Mutating a nanobody against a cupin domain protein

The starting design is a nanobody with this sequence: QVQLVESGGGLVQPGRSLRLSCAASGYGVEINLAAWYRQAPGKQRELVASINNRDKIDYADSVKGRFTISRDNGKNTVYLQMNSLKPEDTAVYYCNVWDPSYWGQGTQVTVSS

Its target is a cupin domain-containing protein from Actinomycetota: MYSEPLRALRARSLASPAANFQGAVRNHHVTEGKTELEVLSVWFPAGGRTNSHAHTADQVLVVTEGEIAVGIGTDRYLLRPGEMIVIPPNVWHWHGATPHSDGCHLSIKLTTPTDWGAPPAGDQVEFDAYDDWASWLQGAGG

Predicted complex (target, then binder):
């Protein structure tokens, strides 16, 4: 039974594996691999983010604290608490906090493999633009 | 349905080496991101090393230059070579693989003269 408030779960969080994340990202695996659904709560410090990756199942991100930036190809999303995005299978993306404030999202997907390799040529553009946040923000359509 | 088994821990003197192994088995096992964590008595579990499916590797500063993470795709196994062991490396070492998060039961490493 998973019935604790998400904020209480941060105290039990672990540092995310740094091979696939930038910044001191922390996570808690709510379902602990025991169900068909993978449910993670992920805390990003300001400037913290995932590397680009793809899943073989739909992934739902629900923002619970702060703002979360999501990059998918040339599409740019800035999400606030209570907002969500569904990322389709095999779509390369990244997500994380803004450079200026912490953020937290819930990640929900089927328990499926993640590819953390290099995306197809051209899909890295939004990751590079994150390093120039002012430019990235102008393109997010807000 | 995925099981991780750590092995290779033990009691050793400072300056010696140990090699930890983490064997993953089960239906549909694929190691895309693996990590070693450790937990000393009275401390929180901390990340030691990670490796992804493209061999990008990261280490905690406290072990950099002494520990080496590696993987063997044919055996679904991740390794941690621990050289120049120090008393502060004493901990239970846990293997973790992602998607989803599976944990082993841990293997004790004790470095004591």
């Amino acid at each position: 039974m998973y019935s604790e408030p998400l904020r209480a779960l941060r105290a039990r969080s672990l540092a995310s594996p740094a091979a696939n994340f930038q910044g001191a990202v922390r996570n808690h695996h709510v379902t602990e691999g025991k169900t068909e659904l993978e449910v993670l709560s992920v805390w990003f410090p300001a400037g913290g983010r995932t590397n680009s990756h793809a899943h073989t199942a739909d992934q739902v991100l629900v923002v619970t604290e702060g703002e979360i930036a999501v990059g998918i190809g040339t599409d740019r999303y800035l999400l606030r608490p209570g907002e969500m995005i569904v990322i389709p299978p095999n779509v390369w993306h990244w997500h994380g906090a803004t450079p200026h404030s912490d953020g937290c999202h819930l990640s929900i997907k089927l328990t499926t493999p993640t590819d953390w390799g290099a995306p197809p040529a051209g899909d890295q553009v939004e990751f590079d633009a994150y390093d120039d946040w002012a430019s990235w923000l102008q393109g997010a359509g807000g | 349905q995925v099981q991780l088994v750590e092995s290779g821990g033990g009691l050793v003197q400072p300056g010696r080496s140990l090699r930890l192994s983490c064997a993953a088995s089960g239906y549909g096992v694929e190691i895309n991101l693996a990590a070693w964590y450790r937990q000393a008595p009275g401390k929180q579990r901390e990340l030691v090393a990670s490796i992804n499916n493209r061999d990008k590797i990261d280490y905690a500063d406290s072990v950099k230059g002494r520990f080496t993470i590696s993987r063997d795709n044919g055996k679904n196994t991740v390794y941690l070579q621990m050289n120049s062991l120090k008393p502060e490396d004493t901990a239970v070492y846990y293997c973790n693989v992602w998607d989803p998060s599976y944990w082993g039961q841990g293997t004790q490493v004790t470095v004591s003269s």

Numbering is sequential along each chain. The nanobody's framework and CDR2 lie along the target loop from L14 to F21. In CDR3, W98 rests against target P17, F21, N27 and H29, while D99 joins N32 of CDR1 at target T114. All structures and changes in binding described here are predictions, not measurements.

1. Problem: I51 in CDR2 only grazes target A19. What does I51->F do?

Solution: The calculation disfavors it and finds no reliable pose. So faint a contact explains little, though the larger ring may disturb the nanobody's own packing.

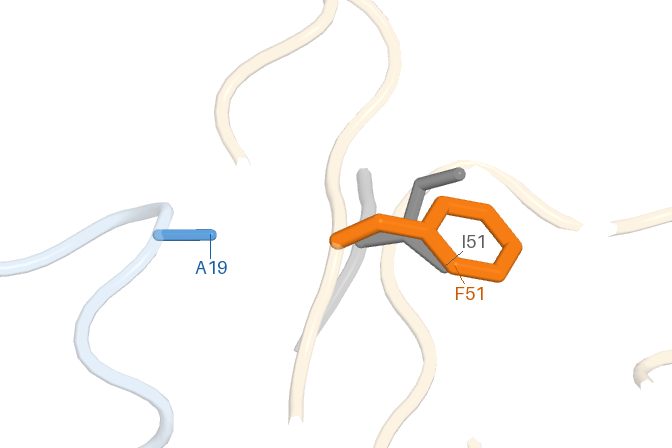
I51->F is shown near target A19, with the old side chain gray, the new one orange and the target blue. Throughout, dashed lines are the polar contacts of just the one model drawn; the description keeps to bonds found in a majority of the models.

2. Problem: G28 and V29 make no lasting contact, S50 lies against target P17 and hydrogen-bonds to the backbone of target A18 and A19, and S101 touches target H29. How does G28->S + V29->L + S50->G + S101->G fare?

Solution: This variant is favored and becomes the parent sequence. The G101 backbone bonds to target E38, D58 gains contacts with target P17 and A18, and W98 reaches target W116, although G50 keeps little contact. Removing two serine side chains may let the surfaces settle closer, but no single mutation can be credited.

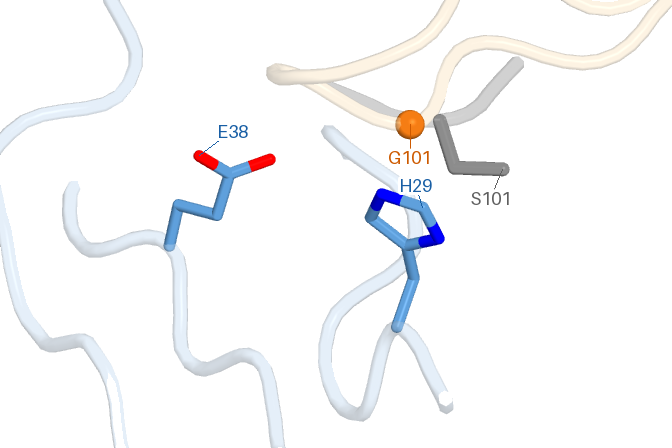
S101->G is shown with target H29 and E38.

3. Problem: Y27, I31 and R54 brush the target between P113 and A118, while D58 rests on target P17 and A18 and bonds to the backbone of target A18 and A19. What follows from Y27->S + I31->D + R54->I + D58->N?

Solution: The calculation strongly disfavors the set. Without a dependable pose, the cause cannot be traced among four mutations.

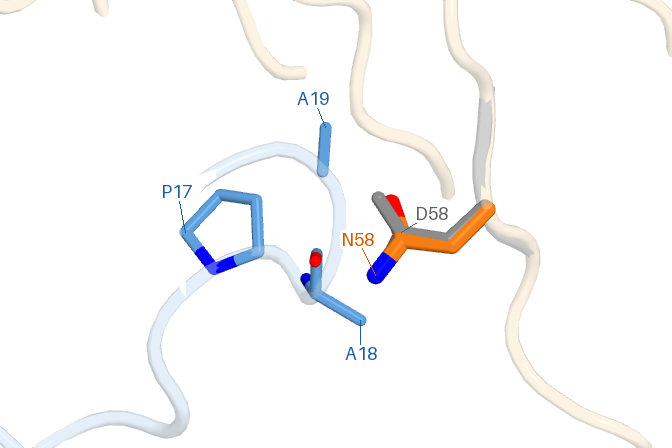
D58->N is overlaid on the parent's pose beside target P17, A18 and A19.

4. Problem: N32 bonds to the backbone of target T114, and D58 holds target P17 through A19. What about N32->V + D58->T?

Solution: The pair is disfavored. Valine has no side-chain group for hydrogen bonding and loses the contact, while T58 keeps the bonds but not the packing. Either loss could be responsible.

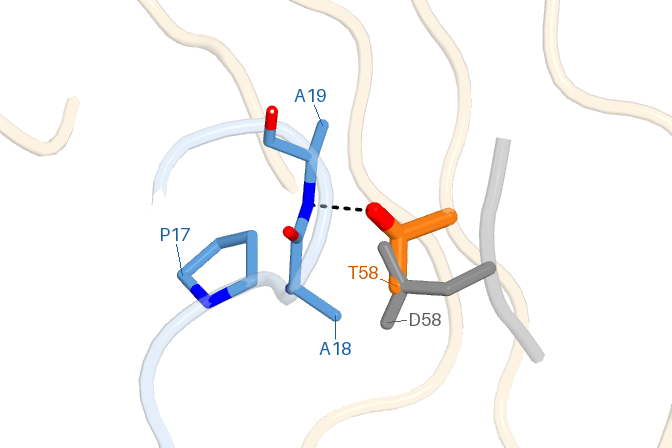
D58->T is shown with target P17, A18 and A19.

5. Problem: Y27 grazes target P113, L33 sits against target P17 and N20, and D58 holds target P17 through A19. D99 bonds to target T114 and forms a salt bridge with target K109, close to the like-charged target E38. How does Y27->N + L33->D + D58->R + D99->N compare?

Solution: It is heavily disfavored, with no trustworthy pose. Burying a charge at position 33 or reversing one at 58 could be costly, but the effects are not separated.

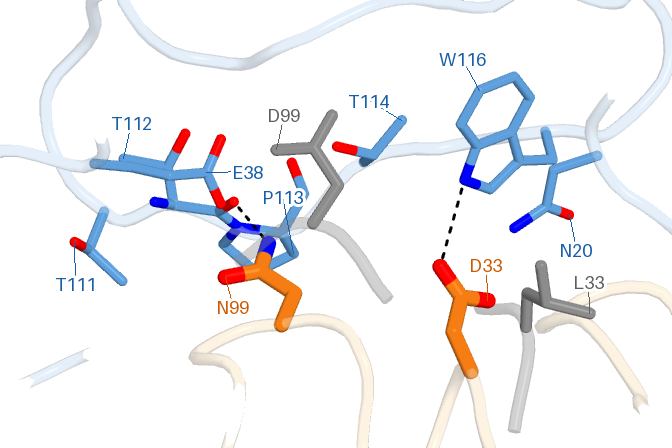
D99->N and L33->D are shown with target residues including N20, E38 and T114.

6. Problem: N52 in CDR2 leans on target A19 and hydrogen-bonds to its backbone and to target N20. What is the effect of N52->E?

Solution: The calculation disfavors it by a wide margin and cannot place it reliably. Glutamate is longer, charged and unable to donate a side-chain hydrogen bond, so it probably fits poorly where the small amide sits.

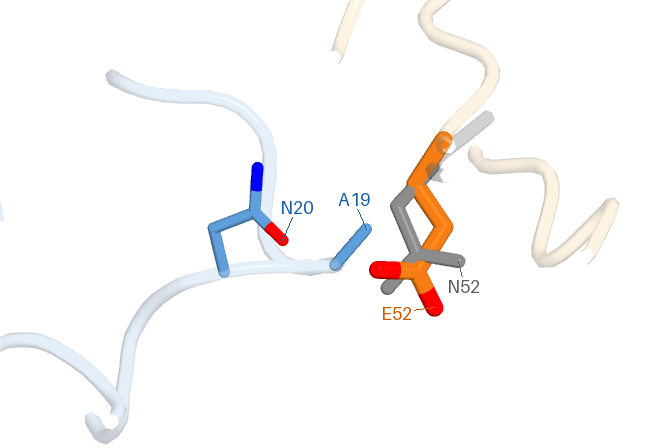
N52->E is shown with target A19 and N20.

7. Problem: R54 in CDR2 just reaches target A118. How does R54->K fare?

Solution: The calculation is essentially indifferent, so the parent sequence stays. K54 skims target G117 and A118, and keeping a positive charge at the rim probably changes little.

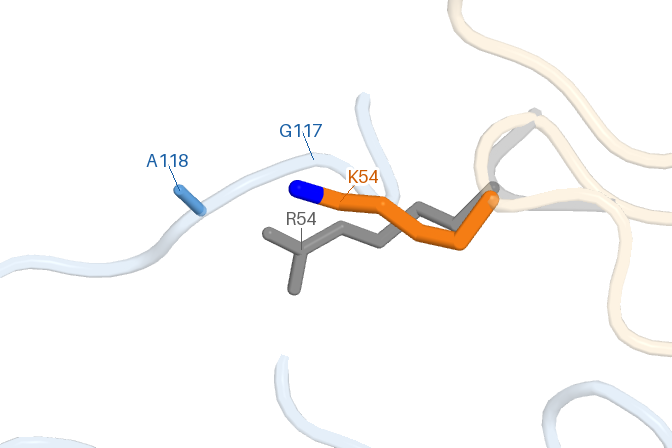
R54->K is shown with target G117 and A118.

8. Problem: L33 covers target P17 and N20, and D58 bonds to the target backbone at A18 and A19. What happens with L33->Q + D58->S?

Solution: This variant is disfavored. Q33 bonds to target N20 but leaves target P17, and S58 loses both hydrogen bonds. The new polar contact seems not to repay those losses.

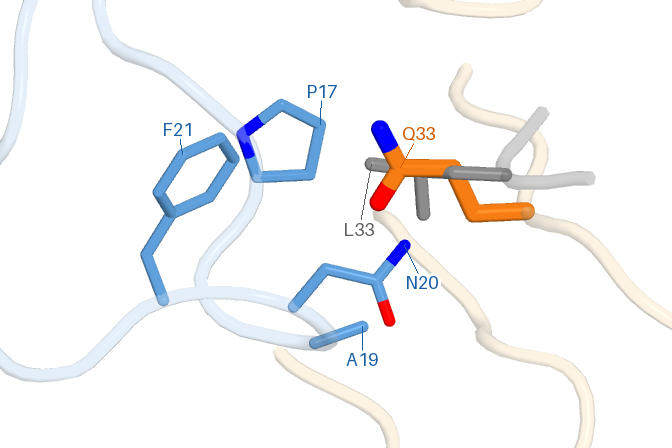
L33->Q is shown with target P17, A19, N20 and F21.

9. Problem: In CDR3, the G101 backbone bonds to target E38, and Y102 lies on target G33 and T111. What does G101->T + Y102->N do?

Solution: The calculation disfavors it. T101 keeps the backbone bond and adds a hydrogen bond to target H29, but N102 makes no lasting contact. Losing the aromatic ring may outweigh the gain, although threonine could carry its own cost.

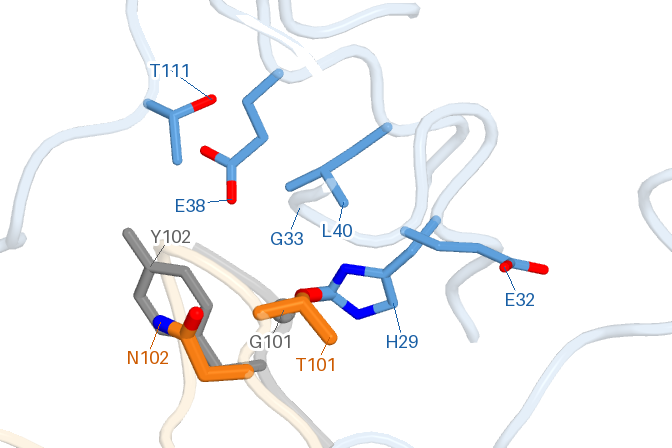
G101->T + Y102->N is shown with target residues including H29, G33, E38 and T111.

10. Problem: D58 combines packing with hydrogen bonds along target P17 through A19. What about D58->I alone?

Solution: It is strongly disfavored, and no convincing pose emerges. A hydrocarbon side chain cannot bond to the target's backbone, which suggests that this position needs a polar group.

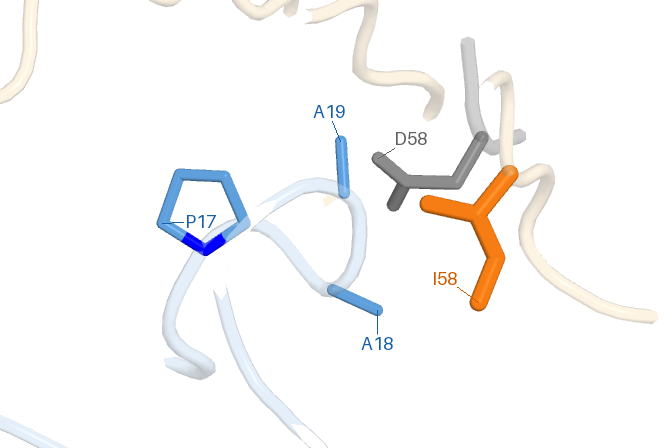
D58->I is shown with target P17, A18 and A19.

11. Problem: R54 grazes target A118, while D99 engages target K109 and T114. How does R54->G + D99->G compare?

Solution: The calculation sharply disfavors the pair and leaves its placement uncertain. D99 has more contacts to lose and is the likelier cause, though this variant does not isolate it.

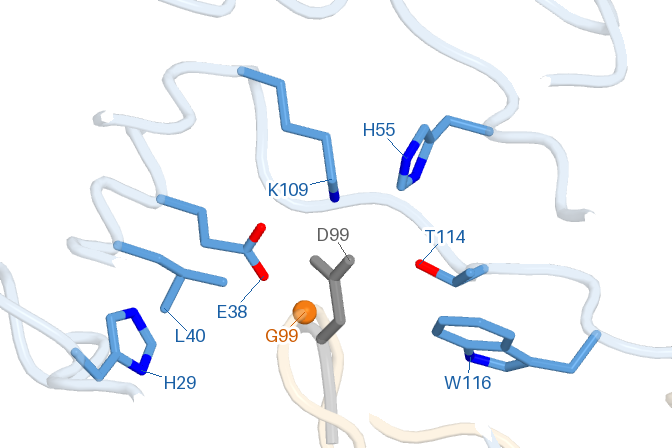
D99->G is shown with target residues including E38, K109 and T114.

12. Problem: N32 and D99 bond to target T114, N52 bonds to target A19 and N20, and Y102 covers target G33 and T111. What follows from N32->S + N52->I + D99->E + Y102->N?

Solution: The combination is greatly disfavored and has no reliable pose. Altering three hydrogen-bonding side chains and a ring probably disrupts several parts of the interface together.

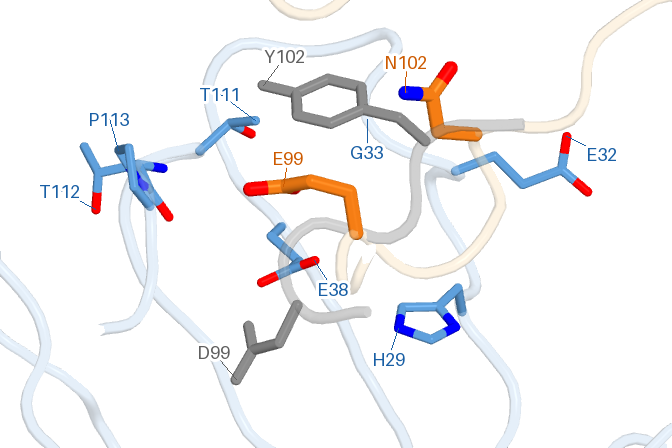
D99->E and Y102->N are overlaid on the parent's pose near target residues including G33, E38 and T111.

13. Problem: P100 in CDR3 rests against target T111 and T112. What is the effect of P100->G?

Solution: The calculation favors it, making this the parent sequence. The G100 backbone bonds to target E38 and to the backbone of target G33, while N52 and N53 gain contacts with target W116. Glycine offers flexibility and a backbone NH that proline lacks, which plausibly allows the new fit.

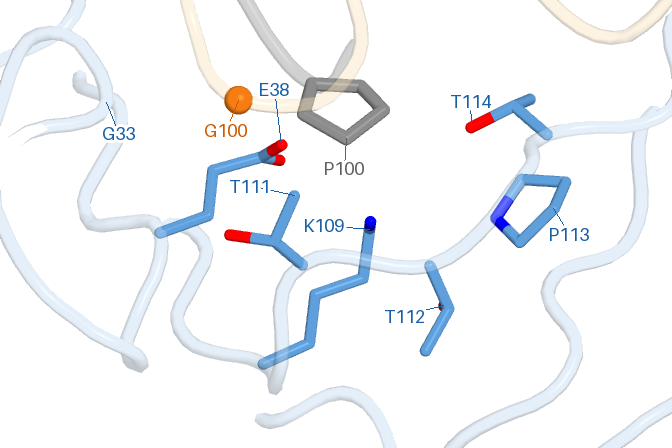
P100->G is shown with target residues including G33, E38, T111 and T112.

14. Problem: E30 in CDR1 has no persistent contact with the target. What does E30->G do?

Solution: The mutation is favored and carried forward. G30 makes no lasting contact either, so the contacts do not explain the result.

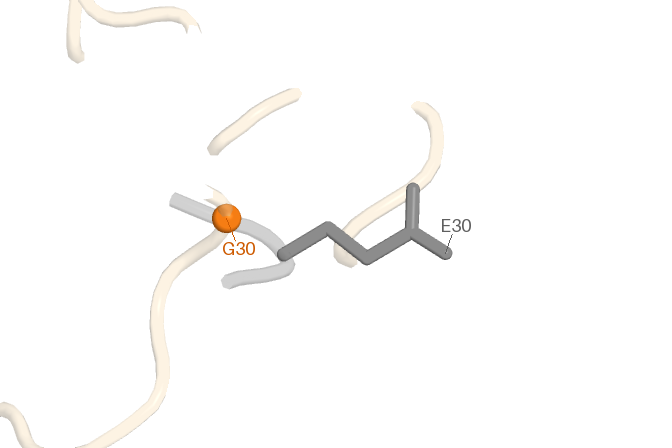
E30->G is shown with no target residue close enough to draw.

15. Problem: R54 now lies against target G117, and I57 brushes target A19. How does R54->K + I57->T fare?

Solution: Favored by the calculation, both mutations enter the parent sequence. K54 only skims the target and T57 has no steady partner, while N52 regains its packing against target A19. The earlier neutral result for R54->K hints that T57 matters, but that test used a different parent.

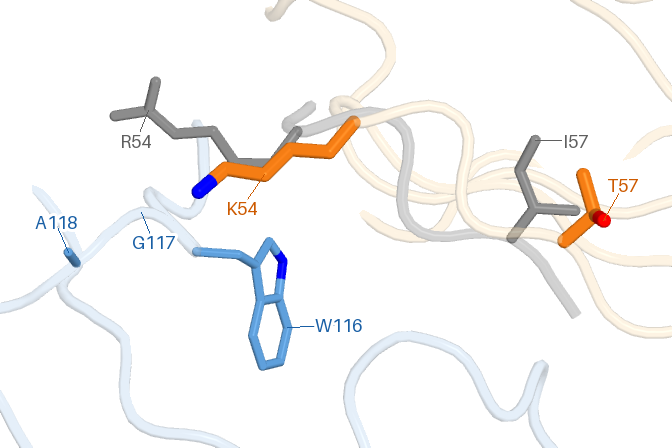
R54->K + I57->T is shown with target W116, G117 and A118.

16. Problem: G50 grazes target P17, D99 holds target P113 and T114, G100 bonds to target G33 and E38, and G101 brushes target H29, E32 and G33. What about G50->N + D99->N + G100->R + G101->S?

Solution: The calculation strongly disfavors it and yields no dependable pose. Side chains replacing three glycines may crowd the interface, although the change at D99 could also contribute.

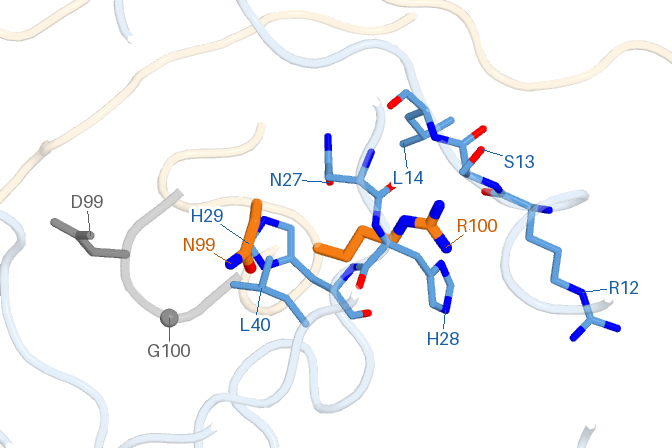
D99->N and G100->R are overlaid on the parent's pose, with target residues including L14, N27, H29 and L40.

17. Problem: D99 lies against target P113 and T114, bonding to the latter's side chain and backbone. What happens with D99->G alone?

Solution: It is disfavored by a large margin. The G99 backbone bonds to target K109, but the hold on target T114 is gone. Since this parent already lacks the salt bridge, the lost hydrogen bonds and packing are the likelier explanation.

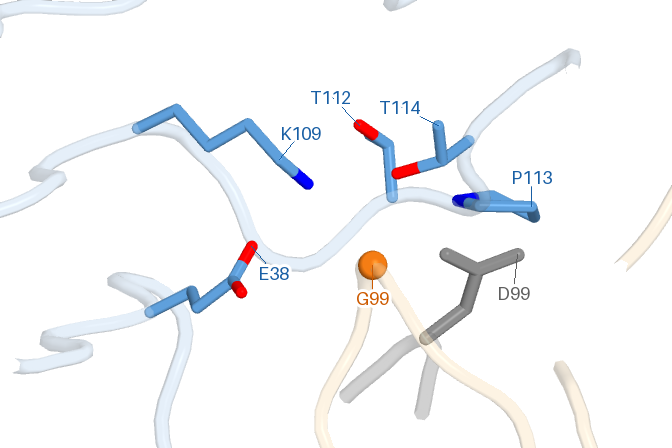
D99->G is shown with target E38, K109, T112, P113 and T114.

The best design is variant 15, which the calculation strongly favors over the start. It carries G28->S + V29->L + E30->G + S50->G + R54->K + I57->T + P100->G + S101->G.

Its sequence is: QVQLVESGGGLVQPGRSLRLSCAASGYSLGINLAAWYRQAPGKQRELVAGINNKDKTDYADSVKGRFTISRDNGKNTVYLQMNSLKPEDTAVYYCNVWDGGYWGQGTQVTVSS

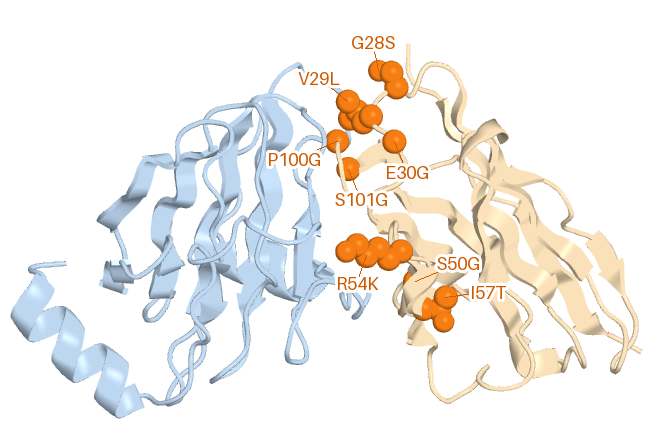
The final complex is shown with the target pale blue, the binder pale orange and side chains that differ from the start as orange spheres.

Against this target, the predictions favor short polar side chains that hydrogen-bond to its loops: D58 at target A18, N52 at target N20, and D99 and N32 at target T114. Nonpolar packing surrounds these bonds, with L33 on target P17 and F21 and Y102 on target G33. W98 spans target P17 and the nearby strands, and Y37 and W103 cover target L14, though these three aromatics are untested.

The predictions also favor glycine at binder position 100, whose backbone meets target G33 and E38, and at 30, for unclear reasons. Glycines at 50 and 101 are supported only as part of a group, and position 54 accepts lysine or arginine. The mutations most clearly predicted to weaken binding are a bulky ring at 51, glutamate at 52, isoleucine at 58 and removal of the side chain at 99.